The target is a PaaI family thioesterase from Actinomycetes (the sequence may be one domain of it), and the binder is a 72-residue minibinder.

Target sequence: MTNEPAHAFPLADFLEMVTGVTGPGVAMARLNAGPKHLNPHGTVHGAVLFAMADTAMGAATMNVLESKQLCASIDVQLRFCKPAFGGELVATTTVVQQGKRVIQLQGDIRDSGGSLIALASGSFAVIDRTREG

Starting binder sequence: MEEKKYSKEDLDWVLWLLKNRAQVILNMKKSGEDKEKIDYELDHVKYYAKKYGPQNPEITELLKELEEALKQ

The two are predicted to dock like this:
């Protein structure tokens, strides 16, 4: 398997997770949870939900940054509200405050019926590419 | 390389996402965002179109239309 696009990352491919910006500072991540997404007790693993929120927040953050900037997560926090057993899961994340050096986000993860699986919050650092160069 | 067969639900959601993302990109161009920022978002559309387009021609057509609109 070759990595042809500059922004491919293998974890998203393994999770079969699709992410993207859907509005200014708004991004979503979606996957269809199956056996490989489950913990040993048959519910969707918390790490899968974390990956969804973190990735969507990163996409939303990059959307509000300048072209020479990158981001890195400072923290991403989930509050697990309801177990998920499989099926479609969608994370929706939004930039709620844009500081010069830190971006604040919030979001949620919902199943196909609209039930709240988890609440999410996070903060991301703004990094200037030329300073790392 | 082996191609995974995607469900109708997966392909429909990818198409929906890419339509929304294409509109975000077009709005960025209209508002005067710099080319590098637009290209960053376009690269993600290209990645998904290459991955899913063989199983849904509407995805491939969406990318072609987007690229034409961005050249105007």
């Amino acid at each position: 398997m070759t990595n042809e696009p500059a922004h491919a990352f293998p974890l998203a491919d393994f999770l079969e997770m699709v992410t993207g910006v859907t509005g200014p500072g708004v991004a979503m991540a979606r996957l269809n949870a199956g056996p490989k997404h489950l913990n040993p007790h048959g519910t969707v693993h918390g790490a899968v939900l974390f990956a969804m929120a973190d990735t969507a927040m990163g996409a939303a953050t990059m959307n509000v940054l300048e072209s020479k900037q990158l981001c890195a997560s400072i923290d991403v926090q989930l509050r697990f509200c309801k177990p998920a057993f499989g099926g479609e899961l969608v994370a929706t994340t939004t930039v709620v405050q844009q500081g010069k050096r830190v971006i604040q986000l919030q979001g949620d993860i919902r199943d196909s019926g609209g039930s709240l699986i988890a609440l999410a919050s996070g903060s991301f650092a703004v990094i200037d590419r030329t300073r790392e160069g | 390389m082996e191609e995974k067969k995607y469900s109708k639900e997966d392909l429909d959601w990818v198409l929906w996402l890419l339509k929304n993302r294409a509109q975000v990109i077009l709005n960025m161009k209209k508002s005067g965002e710099d080319k590098e920022k637009i290209d960053y978002e376009l690269d993600h559309v290209k990645y998904y179109a290459k991955k899913y387009g063989p199983q849904n021609p509407e995805i491939t057509e969406l990318l072609k239309e987007l690229e034409e609109a961005l050249k105007q």

Everything described here, from the structures to the effects of each change, is a likely but unverified prediction from a structural model, not a measurement.

Trial 1 made the mutation H44N, in the binder's second helix. It left the binder a weaker binder, by prediction, so the working design stayed as it was. His44 had rested against the target's His7. Asn44 still touched His7, gained a hydrogen bond to it and reached the target's Pro5 as well. A nearby clash of like charges, between the binder's Asp34 and the target's Glu66, also eased. On contacts alone this looks like a gain, so they don't explain the result. One possible reason is that asparagine gives up histidine's aromatic ring.

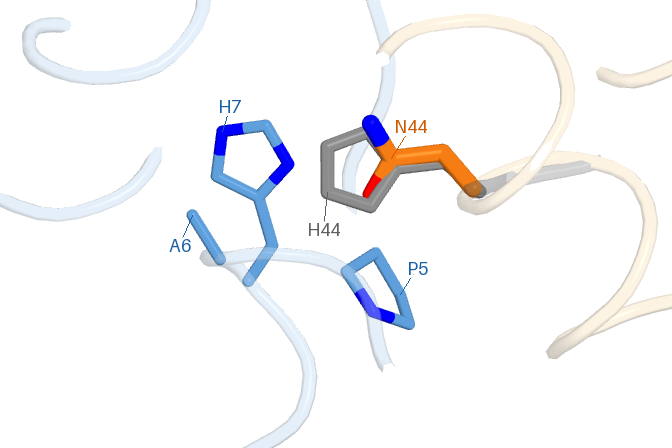
Close-up of H44N, with the old side chain in gray, the new one in orange and the target's Pro5, Ala6 and His7 in blue. Here and below, any dashes link polar atoms that lie close in one sampled model; only those that persist from model to model count as bonds in the text.

Trial 2 tested V14Y, in the binder's first helix. V14Y vs. the working design: much weaker, as predicted, and the mutation was not kept. Val14 is a small, greasy side chain that sat against the target's Val18. With tyrosine in its place, the model no longer gave a reliable placement of the binder, so there are no new contacts to read. The likeliest reason is size: tyrosine is far bulkier than valine, and the space beside Val18 may not admit it.

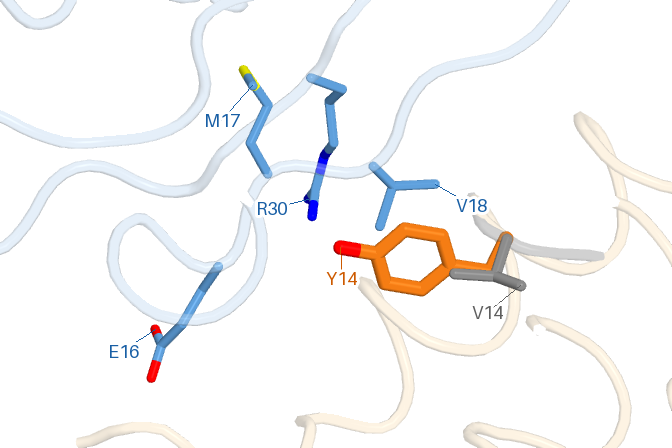
Close-up of V14Y, laid onto the earlier design's pose, with the target's Glu16, Met17, Val18 and Arg30.

Trial 3 moved to the second helix with Y48A. Variant Y48A on the binder; predicted affinity sharply decreased relative to the working design, which went forward unchanged. Tyr48 had done two jobs at once, packing against the target's Val18 and hydrogen-bonding to the backbone of the target's Thr19. Alanine is too short and too plain to do either, and the modelled complex lost its dependable arrangement. Losing both the aromatic surface and the hydrogen bond probably accounts for the drop, though this one mutation can't say which mattered more.

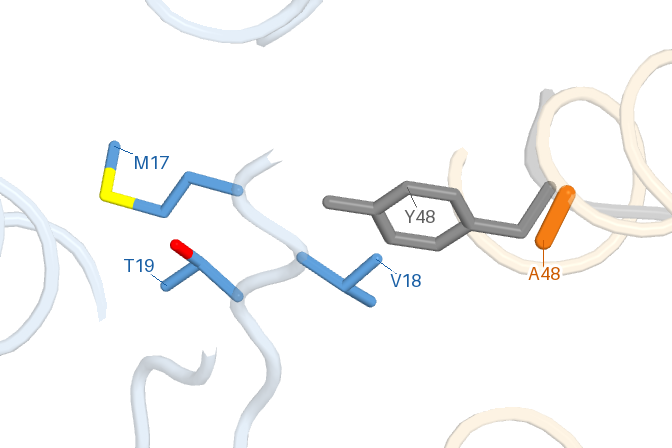
Close-up of Y48A, with the target's Met17, Val18 and Thr19.

Trial 4 was Y40T, also in the second helix. It left the binder a much weaker binder in the model's estimate, and Tyr40 stayed. That tyrosine had packed against the target's Met62, a long, flexible, nonpolar side chain. Threonine keeps a hydroxyl group but has no ring and much less surface, and the model could not place the mutated binder with confidence. The loss of the aromatic ring is a reasonable explanation.

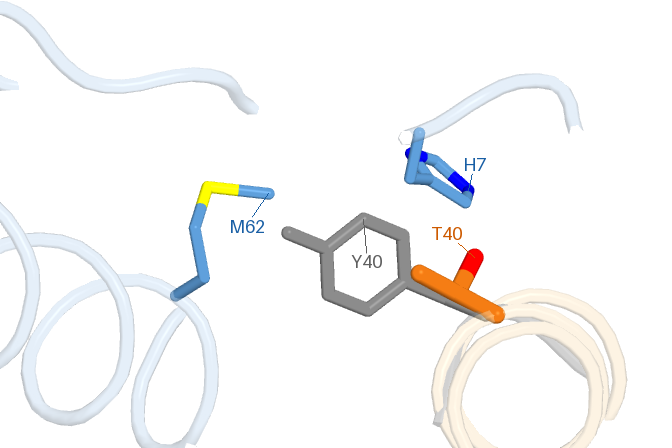
Close-up of Y40T, laid onto the earlier design's pose, with the target's His7 and Met62.

Trial 5 changed a neighbor of His44 in sequence: D43S. D43S vs. the working design: equivalent, according to the prediction, and the working design was left alone. Asp43 had no lasting contact with the target. Ser43 did little more, only grazing the target's His7. Swapping a charged side chain for a small, neutral one made no visible difference, probably because the position has so little to do with the target in either form.

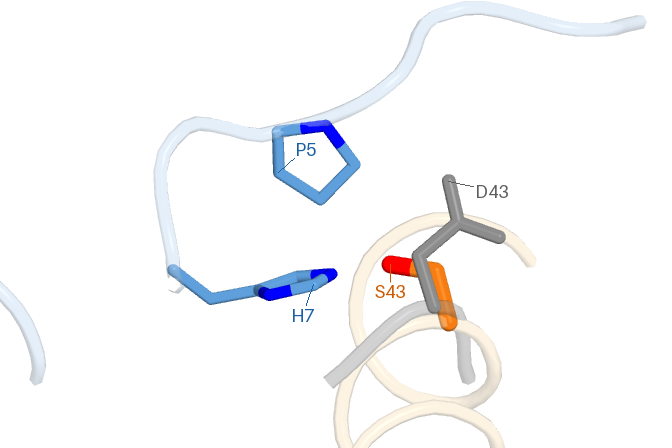
Close-up of D43S, with the target's Pro5 and His7.

Trial 6 was N20Q, in the first helix. Variant N20Q on the binder; predicted affinity increased relative to the working design, so the mutation was carried forward. Asn20 had packed against the target's Thr22, and Gln20 did the same. The two side chains share the same chemistry, but glutamine is longer by one carbon, which may let it cover Thr22 a little better. The like-charge approach of the binder's Asp34 to the target's Glu66 also disappeared from the model, and that may have helped. From here on, the working design had glutamine at position 20.

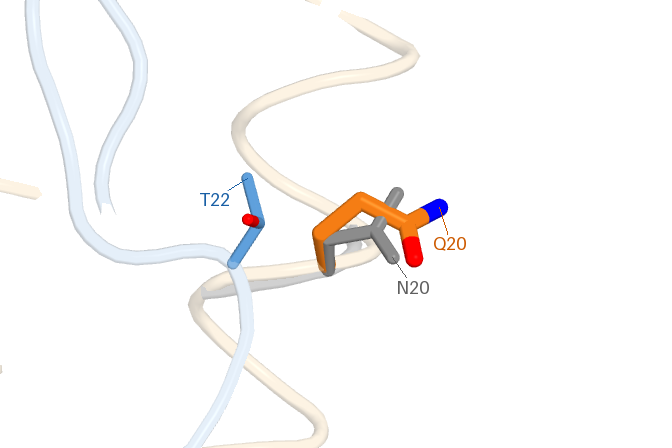
Close-up of N20Q, with the target's Thr22.

Trial 7 added N27D to that design, further along the first helix. It left the binder an equally good binder, as far as the model can tell, and Asn27 was retained. Neither Asn27 nor Asp27 had a steady contact with the target. The mutation introduces a negative charge, but with no target residue close by, that charge probably has little to act on.

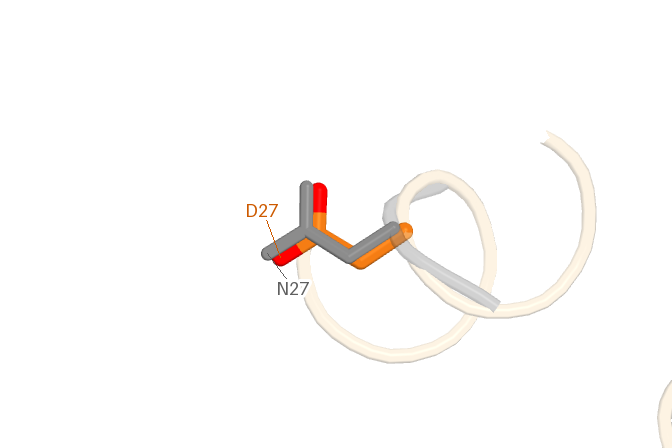
Close-up of N27D, where no target residue is close enough to be drawn.

Trial 8 was V24Y, again in the first helix. V24Y vs. the working design: much weaker, by prediction, so Val24 remained. Valine had packed against three neighboring target residues, Val21, Thr22 and Gly23. Tyr24 kept Val21 and Gly23, lost Thr22, and reached out to the target's Pro24 and Asn63, with a hydrogen bond to Asn63. The new contacts did not make up for whatever was lost. Tyrosine's bulk may have disturbed a fit that suited a compact side chain, but the contact list alone does not prove it.

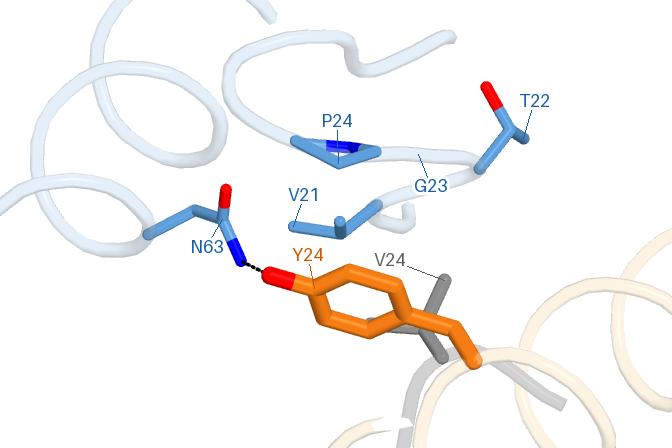
Close-up of V24Y, with the target's Val21, Thr22, Gly23, Pro24 and Asn63.

Trial 9 returned to V14Y, this time with Gln20 in the background. Variant V14Y on the binder; predicted affinity greatly decreased relative to the working design, which was kept. This time the model did place the binder, and Tyr14 lay against the target's Val18 just as Val14 had. The cost showed up next door, where the binder's Trp13 lost its packing against the target's Met28. That fits the idea that tyrosine is too large here: the position keeps its own contact while a neighbor gives one up.

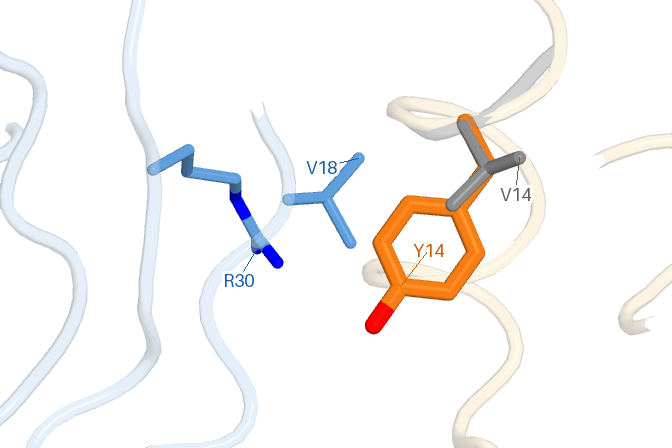
Close-up of V14Y in the design carrying Gln20, with the target's Val18 and Arg30.

Trial 10 was K51H, in the second helix. It left the binder a much weaker binder, the model predicted, and Lys51 was kept. The positively charged Lys51 had formed a salt bridge with the target's negatively charged Asp13. His51 made no steady contact with the target at all. Histidine is shorter than lysine and often uncharged near neutral pH, so losing that charge pairing is the probable cause.

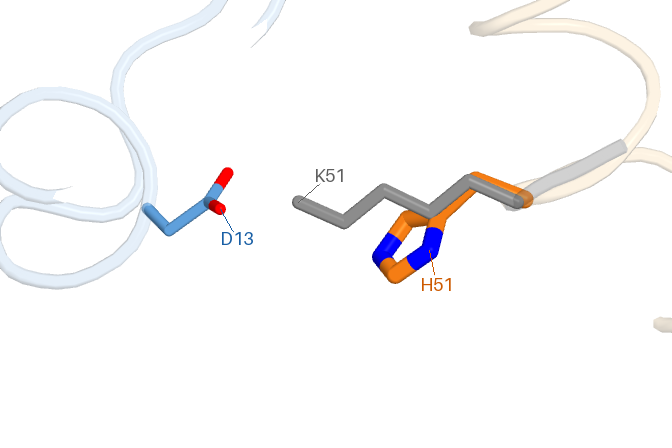
Close-up of K51H, with the target's Asp13.

Trial 11 trimmed a side chain in the first helix: L17A. L17A vs. the working design: far weaker in the prediction, so the mutation was dropped. Leu17 had packed against the target's Gly20, a residue with no side chain of its own. Alanine offers much less nonpolar surface, and with it the model lost its trust in how the binder sits. A likely reading is that leucine's bulk is needed to fill the space over the glycine.

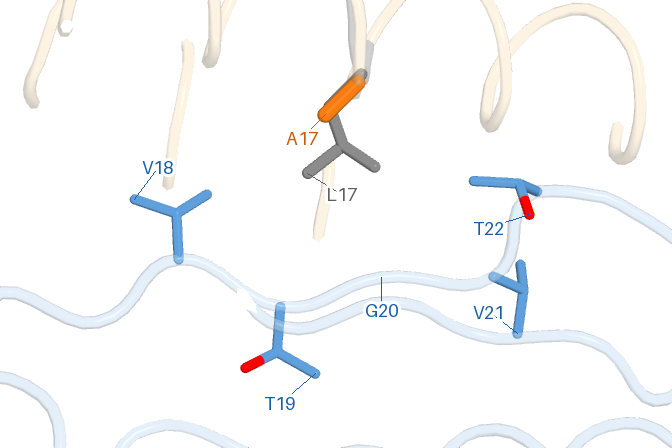
Close-up of L17A, laid onto the earlier design's pose, with the target's Val18, Thr19, Gly20, Val21 and Thr22.

Trial 12 was E36Q, near the start of the second helix. Variant E36Q on the binder; predicted affinity matched to the working design, and Glu36 stayed in place. Glu36 had only brushed the target's Ser67, and Gln36 did the same. The two side chains are nearly the same size and differ mainly in charge, so the charge at this position probably matters little to binding.

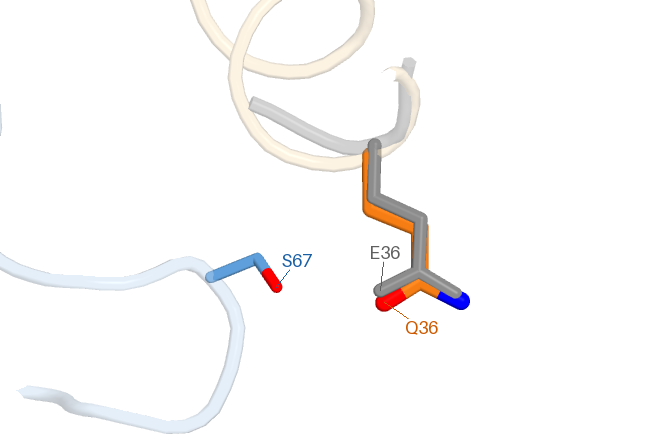
Close-up of E36Q, with the target's Ser67.

Trial 13 tried another aromatic residue at position 14, V14F. It left the binder a much weaker binder, again by prediction, and valine held its place. Val14 had packed against the target's Val18, whereas the Phe14 variant had no pose the model could stand behind. Phenylalanine is nonpolar, as valine is, and lacks tyrosine's hydroxyl group. Since both aromatic residues fared badly, bulk is a better explanation than polarity.

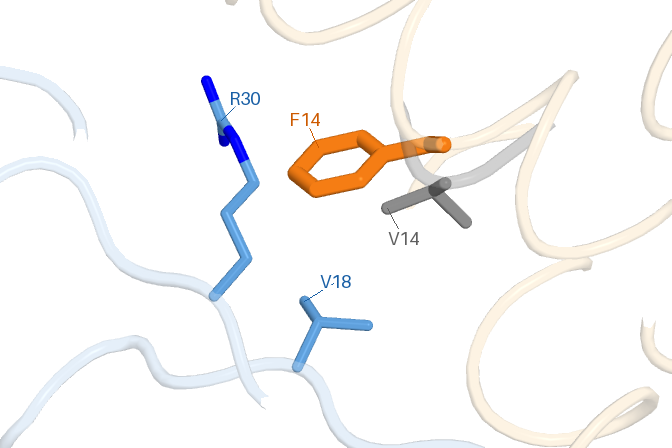
Close-up of V14F, with the target's Val18 and Arg30.

Trial 14 was Y52V, towards the end of the second helix. Y52V vs. the working design: much weaker, the model estimated, and Tyr52 was kept. Tyr52 had packed against the target's Val18, the same residue that Val14 and Tyr48 of the binder touch. Valine is nonpolar but far smaller than tyrosine, and the variant's placement became unreliable. The lost aromatic surface is the simplest explanation.

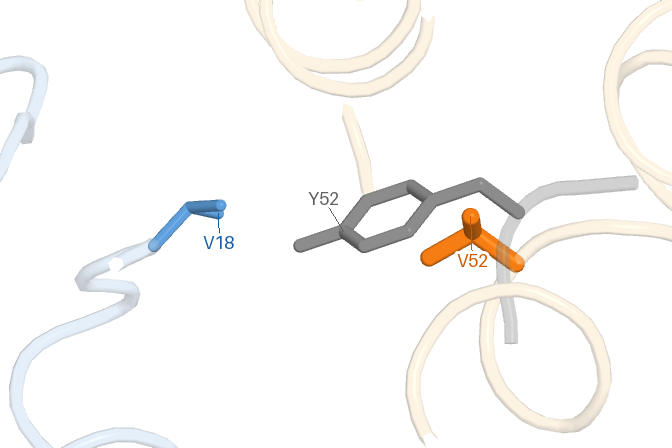
Close-up of Y52V, with the target's Val18.

Trial 15 revisited position 40 with a gentler change, Y40F. Variant Y40F on the binder; predicted affinity decreased relative to the working design, though less severely than with threonine. The working design did not change. Tyr40 had packed well against the target's Met62, while Phe40 made only glancing contact with it. The only chemical difference is tyrosine's hydroxyl group, so that group seems to help, perhaps by favoring a better position for the ring. No hydrogen bond was seen to explain how.

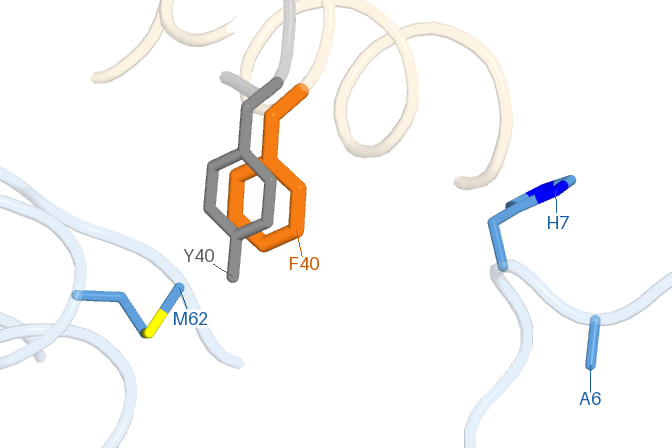
Close-up of Y40F, with the target's Ala6, His7 and Met62.

Trial 16 was E9W, early in the first helix. It left the binder a weaker binder, as modelled, so Glu9 was retained. Glu9 had been only marginally in touch with the target's Arg30, and Trp9 was no closer. Tryptophan's large surface found nothing new to hold. The swap also removes a negative charge near a positively charged arginine, which may be part of the reason.

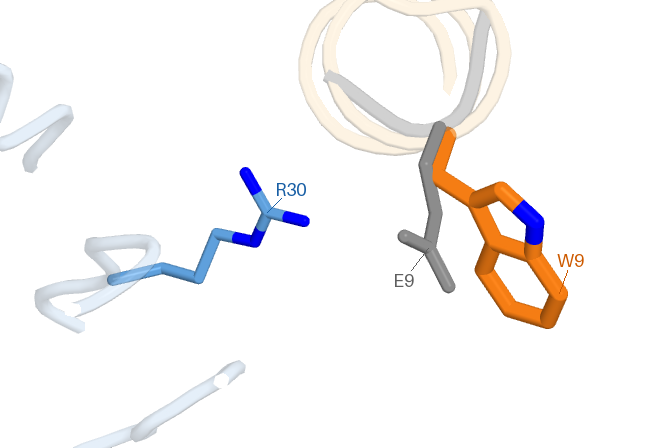
Close-up of E9W, with the target's Arg30.

Trial 17 was R21L, in the first helix beside Gln20. R21L vs. the working design: stronger, by prediction, and leucine was adopted. Arg21 had hydrogen-bonded to the backbone of the target's Thr19 and packed against Gly20. Leu21 gave up both and packed against the target's Val21 instead. So a hydrogen bond was lost and the prediction still improved. The likely reason is that an uncharged, nonpolar side chain is a better match for the valine.

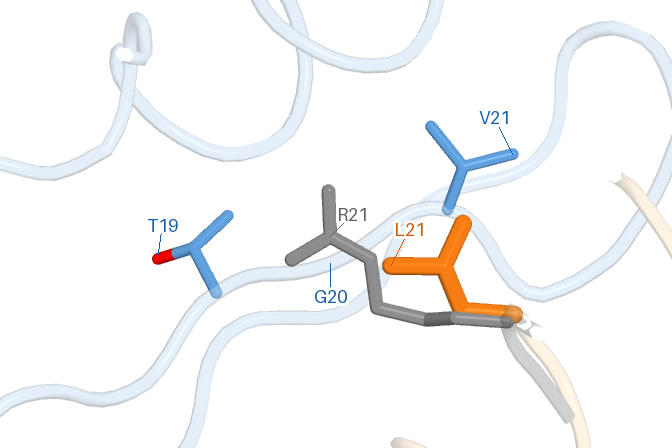
Close-up of R21L, with the target's Thr19, Gly20 and Val21.

The best design overall is therefore the starting binder with N20Q + R21L, and it is predicted to bind far more strongly than the start.

Final binder sequence: MEEKKYSKEDLDWVLWLLKQLAQVILNMKKSGEDKEKIDYELDHVKYYAKKYGPQNPEITELLKELEEALKQ

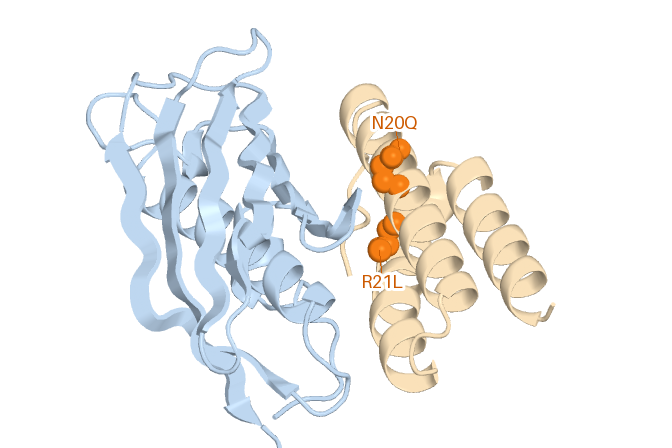
The whole final complex, with the target in pale blue, the binder in pale orange and the side chains that differ from the start as orange spheres.

What does this target want from a binder? The predictions favor a largely nonpolar first helix facing the target's strands. Position 14 should stay a compact valine against Val18, since tyrosine and phenylalanine both failed there. Position 24 also favors valine over tyrosine, even when tyrosine gains a hydrogen bond. Position 17 needs more bulk than alanine, and leucine supplies it over Gly20. Leucine also suits position 21, near Val21, and glutamine is favored over asparagine beside Thr22.

The second helix depends on its tyrosines. Tyr48 and Tyr52 meet Val18, and neither survived replacement by a small side chain. Tyr40 meets Met62 and seems to need both its ring and its hydroxyl group. Lys51 should keep its positive charge opposite Asp13, and histidine is favored over asparagine at position 44, for reasons the contacts leave open.

Positions 27, 36 and 43 tolerated the changes tried, so they look like places to adjust other properties. Position 9 is less forgiving, at least of tryptophan. Other contacts in the final model, such as Trp13 and Trp16 on Met28 and the salt bridges from Lys4 to Glu16 and Asp10 to Arg30, were never tested by mutation, so their importance is only presumed. Above all, the predictions advise against adding bulk where a small side chain already fits, and against trading a tyrosine for something smaller.